The target is a bacterial DUF1330 domain-containing protein: MMPYLLPTPEQFKQLMAQGYKGPIVMVNLLKFKPDGGAESYRKYYEATKKLMEGKGINRVVYRGKGLMPVIGEEEWDEIALYEYDSIEAFIHMNRNKEYQAVVPYRTEALLDSRLYCTIPKE

The starting antibody Fv, numbered sequentially along each chain: VH: QVQLLQGGAGLLKPSETLSLTCAVYGGSVSGYDWSWIRQPPGKGLEWIGEIFRFGVTIYNPSLESRISISVDTSKNQVFLRVRFVTAADTAVYFCSGAQNGPGSVNGIDIWGQGTMVTVSS VL: DIVMTQSPLSLPVTPGEPASISCRSSQSLLLLSGKSGLVWYLQKPGQAPHLLIYLASNRASGVPGRFSGSGSGTDFTLKISRVEVEDVGVYYCMQDLLLPLTFGQGTKLEIK

A model of the two together, with the target as the first chain:
């Protein structure tokens, strides 16, 4: 089974085509490499936060250390919820060349991941 | 020192698929971010898209529906495909590369020799 | 998309004289470092472009000292202190901040 580390061009295209205009929360499920994975991810997170500072992007809703599955068998080292002002804010971050330059810290940090875009439920 | 040798070329008819290759010598294809850039005869440069060394691919929105950029690590090559070509796709096509990193946005500094592609009826 | 505008589009010069090329961007190219993501290329006749200047003012390896870049934010200048015959070609600025990457129209430098 191949790990899921990066979005596909098709997934980005589909995300851009969504009509929703409000804030989003990105749900991150992260499985770190045992030697240095968490530290590499911290470098990625801190660099991204600094690049997007003051732009109303990547606000932390929740970050939790994975404890255990209660239903299912998948194990995750961190579960994190980050809020963006919009889908466009997330896409704009990904088109930034300085951001792309730090993405290797994320790729090198992880054995596997999930990233799922959510909108508020009323 | 990294050098690029482009392959593929020729005269295409409208609606055919353009397929170009870029062979990488003196370095690993996995060590660079690769772009395709084209230049219509007598005109300026247009960025087509980029595949980052970690696998993310981003295309120029004006061409996105027709473009595929990929890397074959076993052959140490970069590829461009452009579907459904028209006369507007007539251009010299360049593969190009950059080594970027945190705090290091260095510009594209490695260029292939260019491949002339002509689309006619 | 960030629009890049060059002037002049044609620049005839006499060897030994200075030359100056302007590039403007439709939005700021400032990076987190305080440098600007502005790149200059020279395309000599029959060749691929080659890198002259990156980050607005940094000369690439092997580029003669007579080339210098300046500017920040939205206004940028490439200067050649004394033009030589080998400097003939088309000069392009490019923004390297936001995908899609975009180029100026080009400035054709010719010996008169």
């Amino acid at each position: 089974m191949m790990p899921y580390l990066l979005p596909t061009p098709e997934q980005f295209k589909q995300l851009m085509a969504q009509g929703y205009k409000g804030p989003i929360v990105m749900v991150n499920l992260l499985k770190f490499k045992p030697d240095g994975g968490a530290e590499s991810y911290r470098k990625y997170y801190e660099a991204t936060k600094k690049l997007m500072e003051g732009k109303g992007i990547n606000r932390v809703v929740y970050r939790g250390k994975g404890l255990m599955p209660v239903i299912g068998e998948e194990e995750w080292d961190e579960i994190a919820l980050y809020e963006y002002d919009s889908i466009e804010a997330f896409i704009h971050m990904n088109r930034n060349k300085e951001y792309q330059a730090v993405v290797p810290y994320r790729t090198e940090a992880l054995l596997d991941s999930r990233l799922y875009c959510t909108i508020p439920k009323e | 020192q990294v050098q690029l040798l482009q392959g593929g070329a020729g005269l295409l008819k409208p609606s055919e698929t353009l397929s170009l290759t870029c062979a990488v010598y003196g370095g690993s294809v996995s060590g660079y971010d690769w772009s395709w850039i084209r230049q219509p005869p007598g005109k300026g440069l247009e960025w087509i898209g980029e595949i980052f060394r970690f696998g993310v691919t981003i295309y120029n929105p004006s061409l996105e529906s027709r473009i595929s950029i990929s890397v074959d690590t076993s052959k140490n090559q970069v590829f461009l495909r452009v579907r459904f070509v028209t006369a507007a796709d007539t251009a010299v096509y360049f593969c190009s590369g950059a080594q970027n990193g945190p705090g290091s946005v260095n510009g594209i500094d490695i260029w292939g020799q260019g491949t002339m592609v002509t689309v006619s009826s | 998309d960030i629009v890049m505008t060059q002037s002049p589009l044609s620049l005839p010069v006499t060897p030994g004289e200075p030359a100056s090329i302007s590039c403007r961007s439709s939005q700021s190219l400032l990076l987190l470092s305080g440098k600007s993501g502005l790149v200059w290329y020279l395309q000599k006749p029959g060749q691929a472009p080659h890198l002259l200047i990156y980050l607005a003012s940094n000369r690439a390896s092997g580029v003669p000292g007579r080339f210098s870049g300046s500017g920040s934010g939205t206004d940028f200048t490439l200067k050649i202190s004394r033009v030589e015959v080998e400097d003939v070609g088309v000069y392009y600025c490019m923004q390297d901040l936001l995908l899609p990457l975009t180029f100026g129209q080009g400035t054709k430098l010719e010996i008169k």

Every structure and every change in binding here comes from prediction, not measurement.

We begin with VH Y59N in CDR-H2 and VL L31W in CDR-L1. The original tyrosine rests on target P9, and the leucine lies against target E98. Predicted affinity decreases sharply. The model finds no reliable placement for the variant, so we have no new contacts to inspect. Losing a ring against proline could matter, as could tryptophan's bulk.

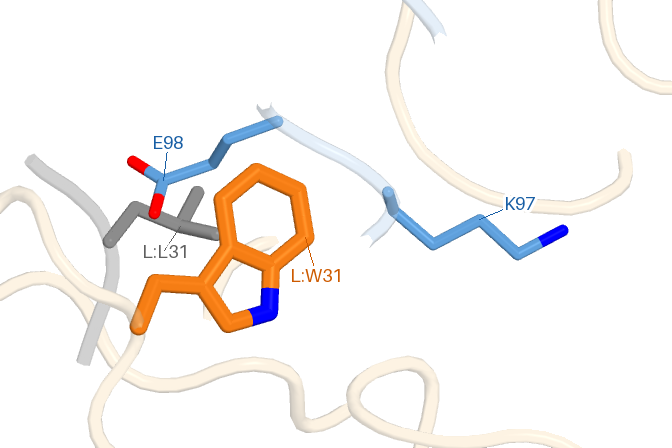
VL L31W near target K97 and E98, with the old side chain in gray, the new one in orange and target residues in blue. The close-ups each come from a single predicted structure, whose polar contacts are dashed; the text follows the consensus of the predictions, so the two can differ.

Again from the starting design, we take VL L31P with VL L99V in CDR-L3. VL L99 touches target R95 and K97 and shares a backbone hydrogen bond with R95. This variant is predicted to bind far worse, and its position is uncertain. Proline and beta-branched valine both restrict the backbone, so either may distort its loop.

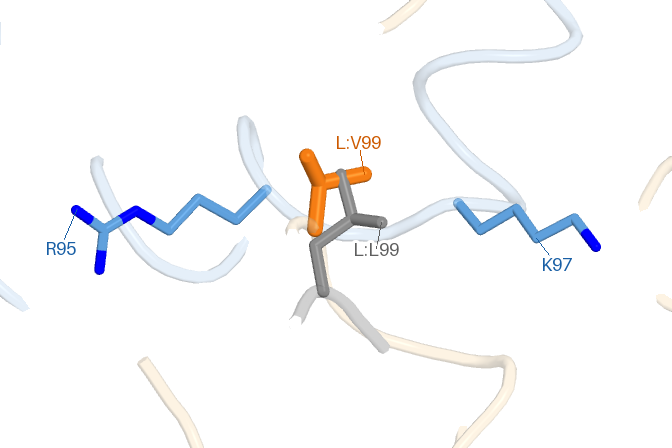
VL L99V beside target R95 and K97.

The next step pairs VL L31F, beside target E98, with VL D96G, which removes a CDR-L3 salt bridge to target K97. The pair is expected to reduce affinity greatly. No dependable complex emerges, but glycine plausibly leaves the lysine short of a charged partner and loosens the loop.

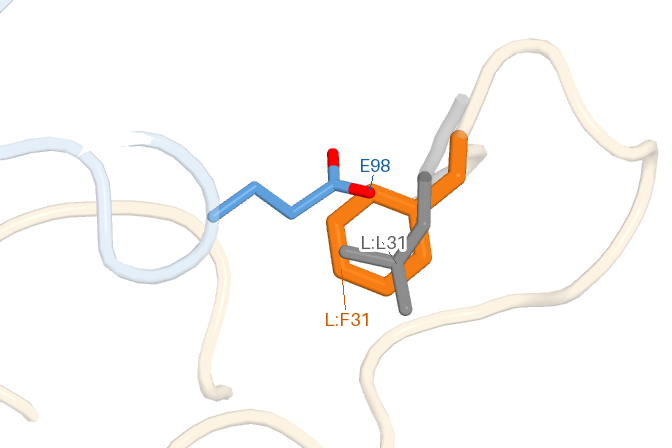
VL L31F, overlaid on the baseline pose, beside target E98.

Now consider the milder VL L31I, at that same E98 contact, with VH I58F, where isoleucine only grazes target N94, R95 and Q100. Predicted affinity again decreases steeply, with no trustworthy structure. Every variant altering VL L31 has fared badly, which suggests that leucine's shape matters, although each carries another mutation too.

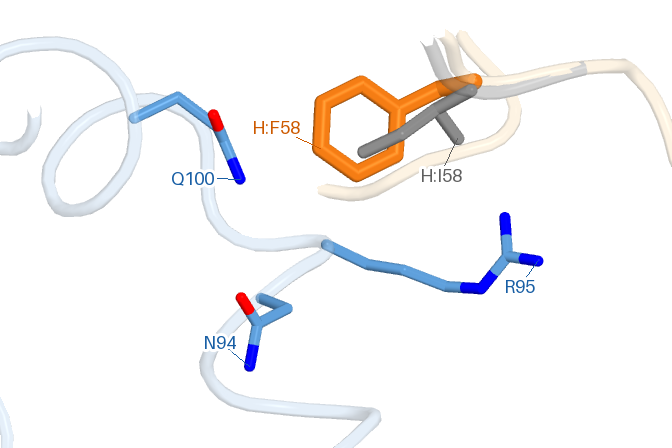
VH I58F, overlaid on the baseline pose, near target N94, R95 and Q100.

Next come VH E50W and G55W, with VL L32I and L97D. VH E50 and G55 lightly brush target K97 and L6, respectively. VL L32 lies against target K50 and L51 and makes a backbone hydrogen bond to E98, while VL L97 pairs its backbone with that of target K97. The combination is predicted to bind much worse and cannot be placed reliably. Two added tryptophans may simply crowd the interface.

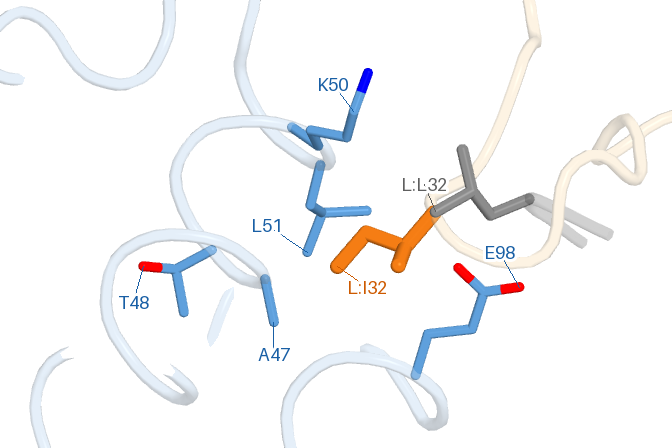
VL L32I among target A47, T48, K50, L51 and E98.

We turn to VH P102F in CDR-H3, together with VL L31V, S33K and L98F. The proline sits on target V102 and Y105. VL L31 and, faintly, S33 meet target E98, and VL L98 covers target H92, R95 and N96. These mutations are expected to reduce affinity severely. Without a credible pose the cause stays open, though the proline may help hold its loop in shape.

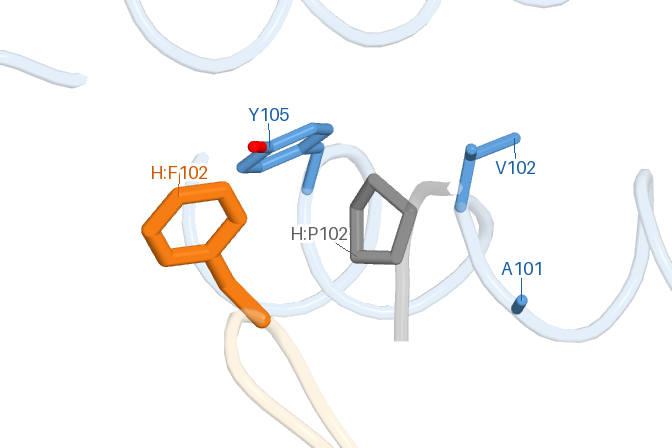
VH P102F, superimposed on the baseline pose, with target A101, V102 and Y105.

What about VH F52Q with VH G101Y? The phenylalanine presses against target K97 and Q100, and the glycine just reaches target A101. Predicted affinity decreases by a wide margin, and the binding geometry is unresolved. Glutamine gives up a broad aromatic face, and tyrosine may not fit where glycine does.

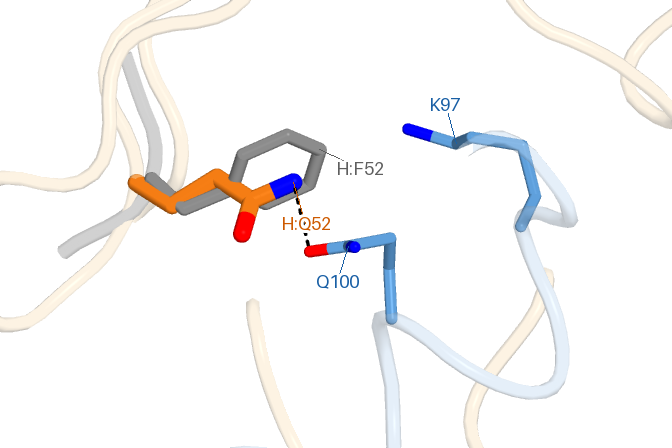
VH F52Q next to target K97 and Q100.

VL L97W and L98N alter neighbors in CDR-L3, the first bonded to the backbone of target K97 and the second lying over target H92, R95 and N96. The variant is predicted to bind far worse, again without a reliable complex. Added bulk or lost nonpolar contact could be responsible. Our baseline is still the starting design.

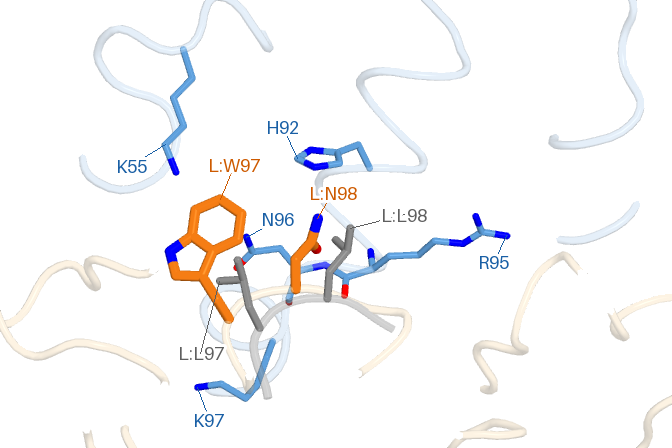
VL L97W and L98N with target K55, H92, R95, N96 and K97.

The following step combines VH V56L, where valine touches target L6, with VL L32T, where leucine meets target K50 and L51. Predicted affinity increases, and this becomes the baseline. VH L56 now reaches target P7. VL T32 gives up target K50, keeps L51 and the backbone bond to E98, and adds packing and a further hydrogen bond with E98. A hydroxyl suits a neighboring carboxylate, which may explain the gain, though either mutation could contribute.

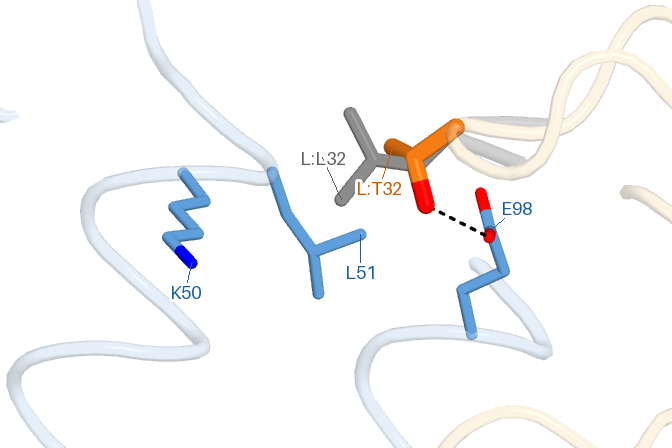
VL L32T with target K50, L51 and E98.

On this background we try VH I58H and VL L98Y. The isoleucine skims target N94 and Q100, while the leucine rests on target H92 and R95. The pair is expected to reduce affinity greatly, and no convincing pose results. Both variants with a ring at VH 58 have done poorly, perhaps for lack of room, but neither isolates that mutation.

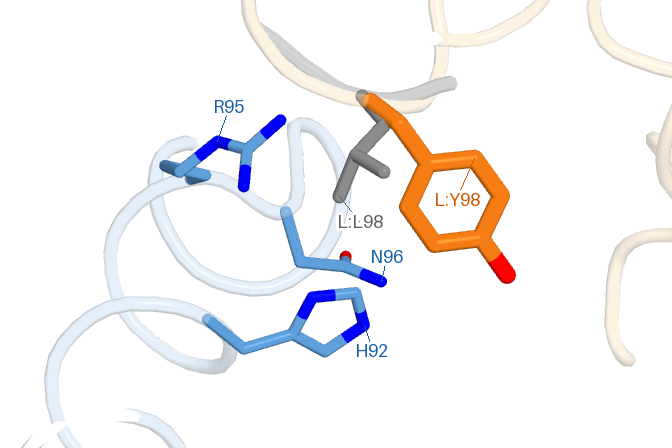
VL L98Y, overlaid on the baseline pose, near target H92, R95 and N96.

Now take VH L56V and T57I, with VL T32S and L101S. In the baseline, VH L56 touches target P7, VH T57 grazes target P9, VL T32 engages target L51 and E98, and VL L101 leans on target K97. Predicted affinity is essentially unchanged, so the baseline stays.

VH V56 returns to target L6, and VH I57 settles on target P9. VL S32 keeps the hydrogen bonds to target E98 but loses the packing, and VL S101 makes no lasting contact. Elsewhere, VH F52 and Y59 pick up target K97 and P9, while VH F54 and P102 let go of target L6 and Y105. Gains and losses may cancel.

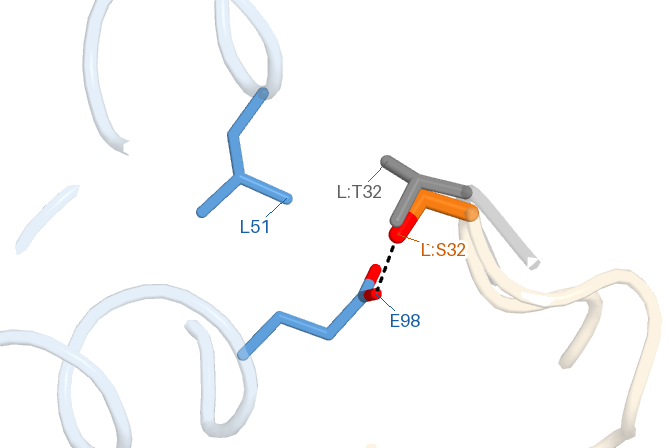
VL T32S beside target L51 and E98.

Next are VH F54H in CDR-H2 and VH V105L in CDR-H3. The phenylalanine lies among target L6, Q100, V103 and P104, and the valine against target E98. This variant is predicted to bind better, and we carry both mutations forward.

VH H54 keeps the ring's contacts, adds target T107 and hydrogen-bonds to target Q100. VH L105 shifts to target K97. VH L56 and Y59 gain target L6 and P9, although VH E50 loses a salt bridge it makes to target K97 in the previous baseline. Histidine plausibly suits this mixed patch by offering a flat face and a polar edge, but we cannot separate its effect from the leucine's.

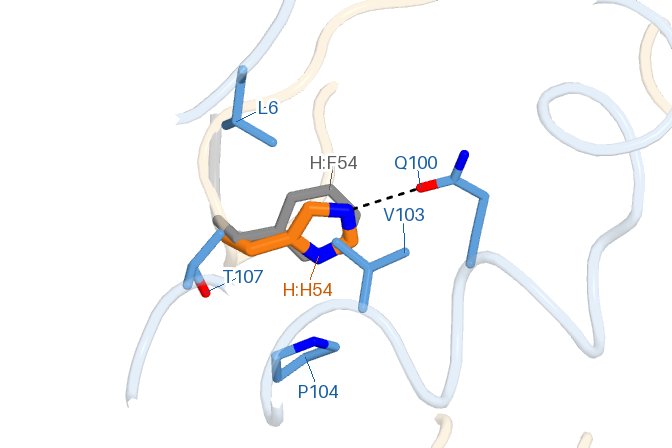
VH F54H among target L6, Q100, V103, P104 and T107.

VH H54I then replaces that ring and its bond to target Q100, while VL L98D replaces the leucine on target H92 and R95. Predicted affinity decreases, and neither is kept. VH I54 still touches target L6, V103, P104 and T107 but loses Q100. VL D98 trades its packing for a hydrogen bond to target N96, and VH L56 slips off target F12. The new bond apparently does not repay these losses.

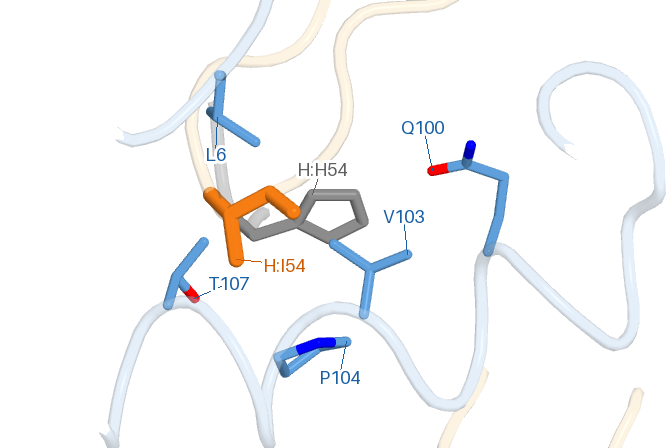
VH H54I with target L6, Q100, V103, P104 and T107.

Another step brings VH L56Q and T57I together with VL L97R and L98F. Beforehand, VH L56 contacts target L6, P7 and F12, and VH T57 hardly reaches target P9. VL L97 bonds to the backbone of target K97, and VL L98 covers target H92 and R95. The set is expected to enhance affinity and becomes the baseline.

VH Q56 leaves target F12 but holds L6 and P7, and it hydrogen-bonds to target N94 and Q100. VH I57 rests on target P9, VL R97 preserves the backbone bond, and VL F98 lies against target H92 and N96. Glutamine may help by pairing a nonpolar stem with a polar tip, though the credit belongs to the whole set.

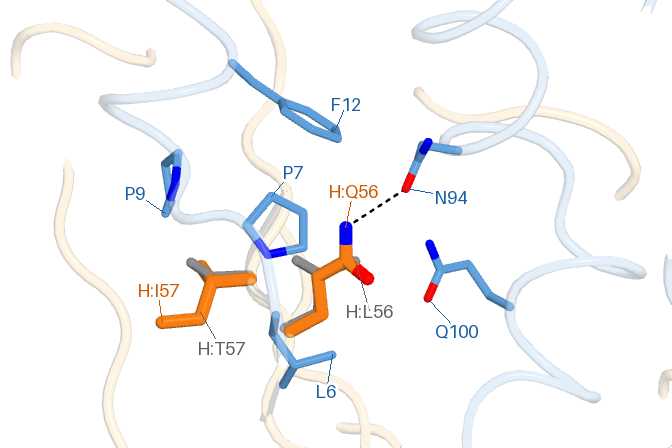
VH L56Q and T57I with target L6, P7, P9, F12, N94 and Q100.

Now consider VH H54K and Q56T. Both existing residues touch target L6 and hydrogen-bond to target Q100, and the glutamine also bonds to target N94. The variant is predicted to bind much worse. VH K54 retains only target P104, VH T56 merely brushes target L6, V103 and Q100, and those hydrogen bonds vanish. VH P102 also loses target V102 and Y105. Flexible lysine and short threonine probably cannot reproduce the fit of the ring and the amide.

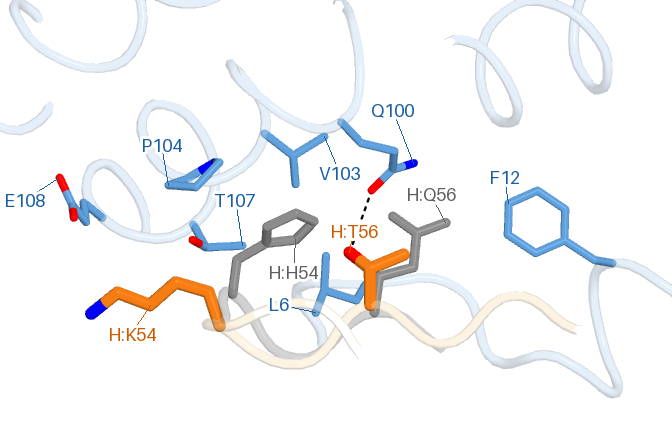
VH H54K and Q56T near target L6, F12, Q100, V103, P104, T107 and E108.

The best design therefore carries VH F54H, V56Q, T57I and V105L, with VL L32T, L97R and L98F. It has a confidently modelled interface and is predicted to bind far better than the start.

Its sequence is: VH: QVQLLQGGAGLLKPSETLSLTCAVYGGSVSGYDWSWIRQPPGKGLEWIGEIFRHGQIIYNPSLESRISISVDTSKNQVFLRVRFVTAADTAVYFCSGAQNGPGSLNGIDIWGQGTMVTVSS VL: DIVMTQSPLSLPVTPGEPASISCRSSQSLLLTSGKSGLVWYLQKPGQAPHLLIYLASNRASGVPGRFSGSGSGTDFTLKISRVEVEDVGVYYCMQDRFLPLTFGQGTKLEIK

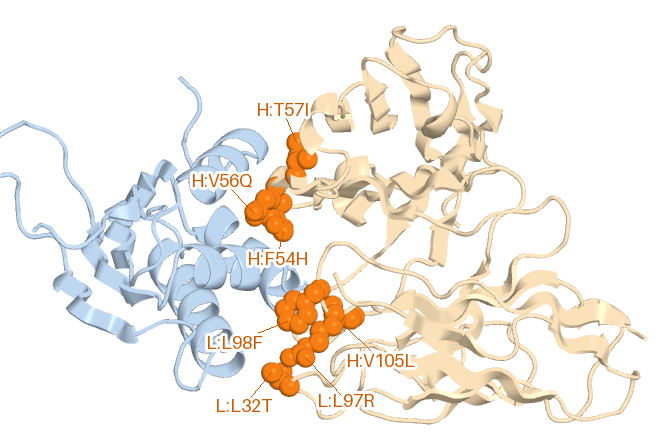
The final complex, with the target in pale blue, the binder in pale orange and side chains that differ from the start as orange spheres.

So what does this target want? In CDR-H2, the predictions favor side chains that both pack and hydrogen-bond: histidine at VH 54 for target Q100 and its nonpolar neighbors, and glutamine at VH 56 for target N94 and Q100. They also favor a small hydroxyl residue at VL 32, facing target E98.

Around target K97, the favored design keeps an acid at VL 96, backbone bonds from VL 97 and 99, and hydrophobic support from VH F52, VH L105, VL L99 and VL L101. Further packing comes from VH I57 and Y59 on target P9, VH P102 on target V102 and Y105, and VL F98 on target H92 and N96.

The predictions argue against replacing VL L31, VL D96 or VH F52, placing large rings at marginal contacts, putting small polar residues at VL 98, or giving up the hydrogen bonds to target Q100. Because every step changes several residues, each of these preferences remains an inference.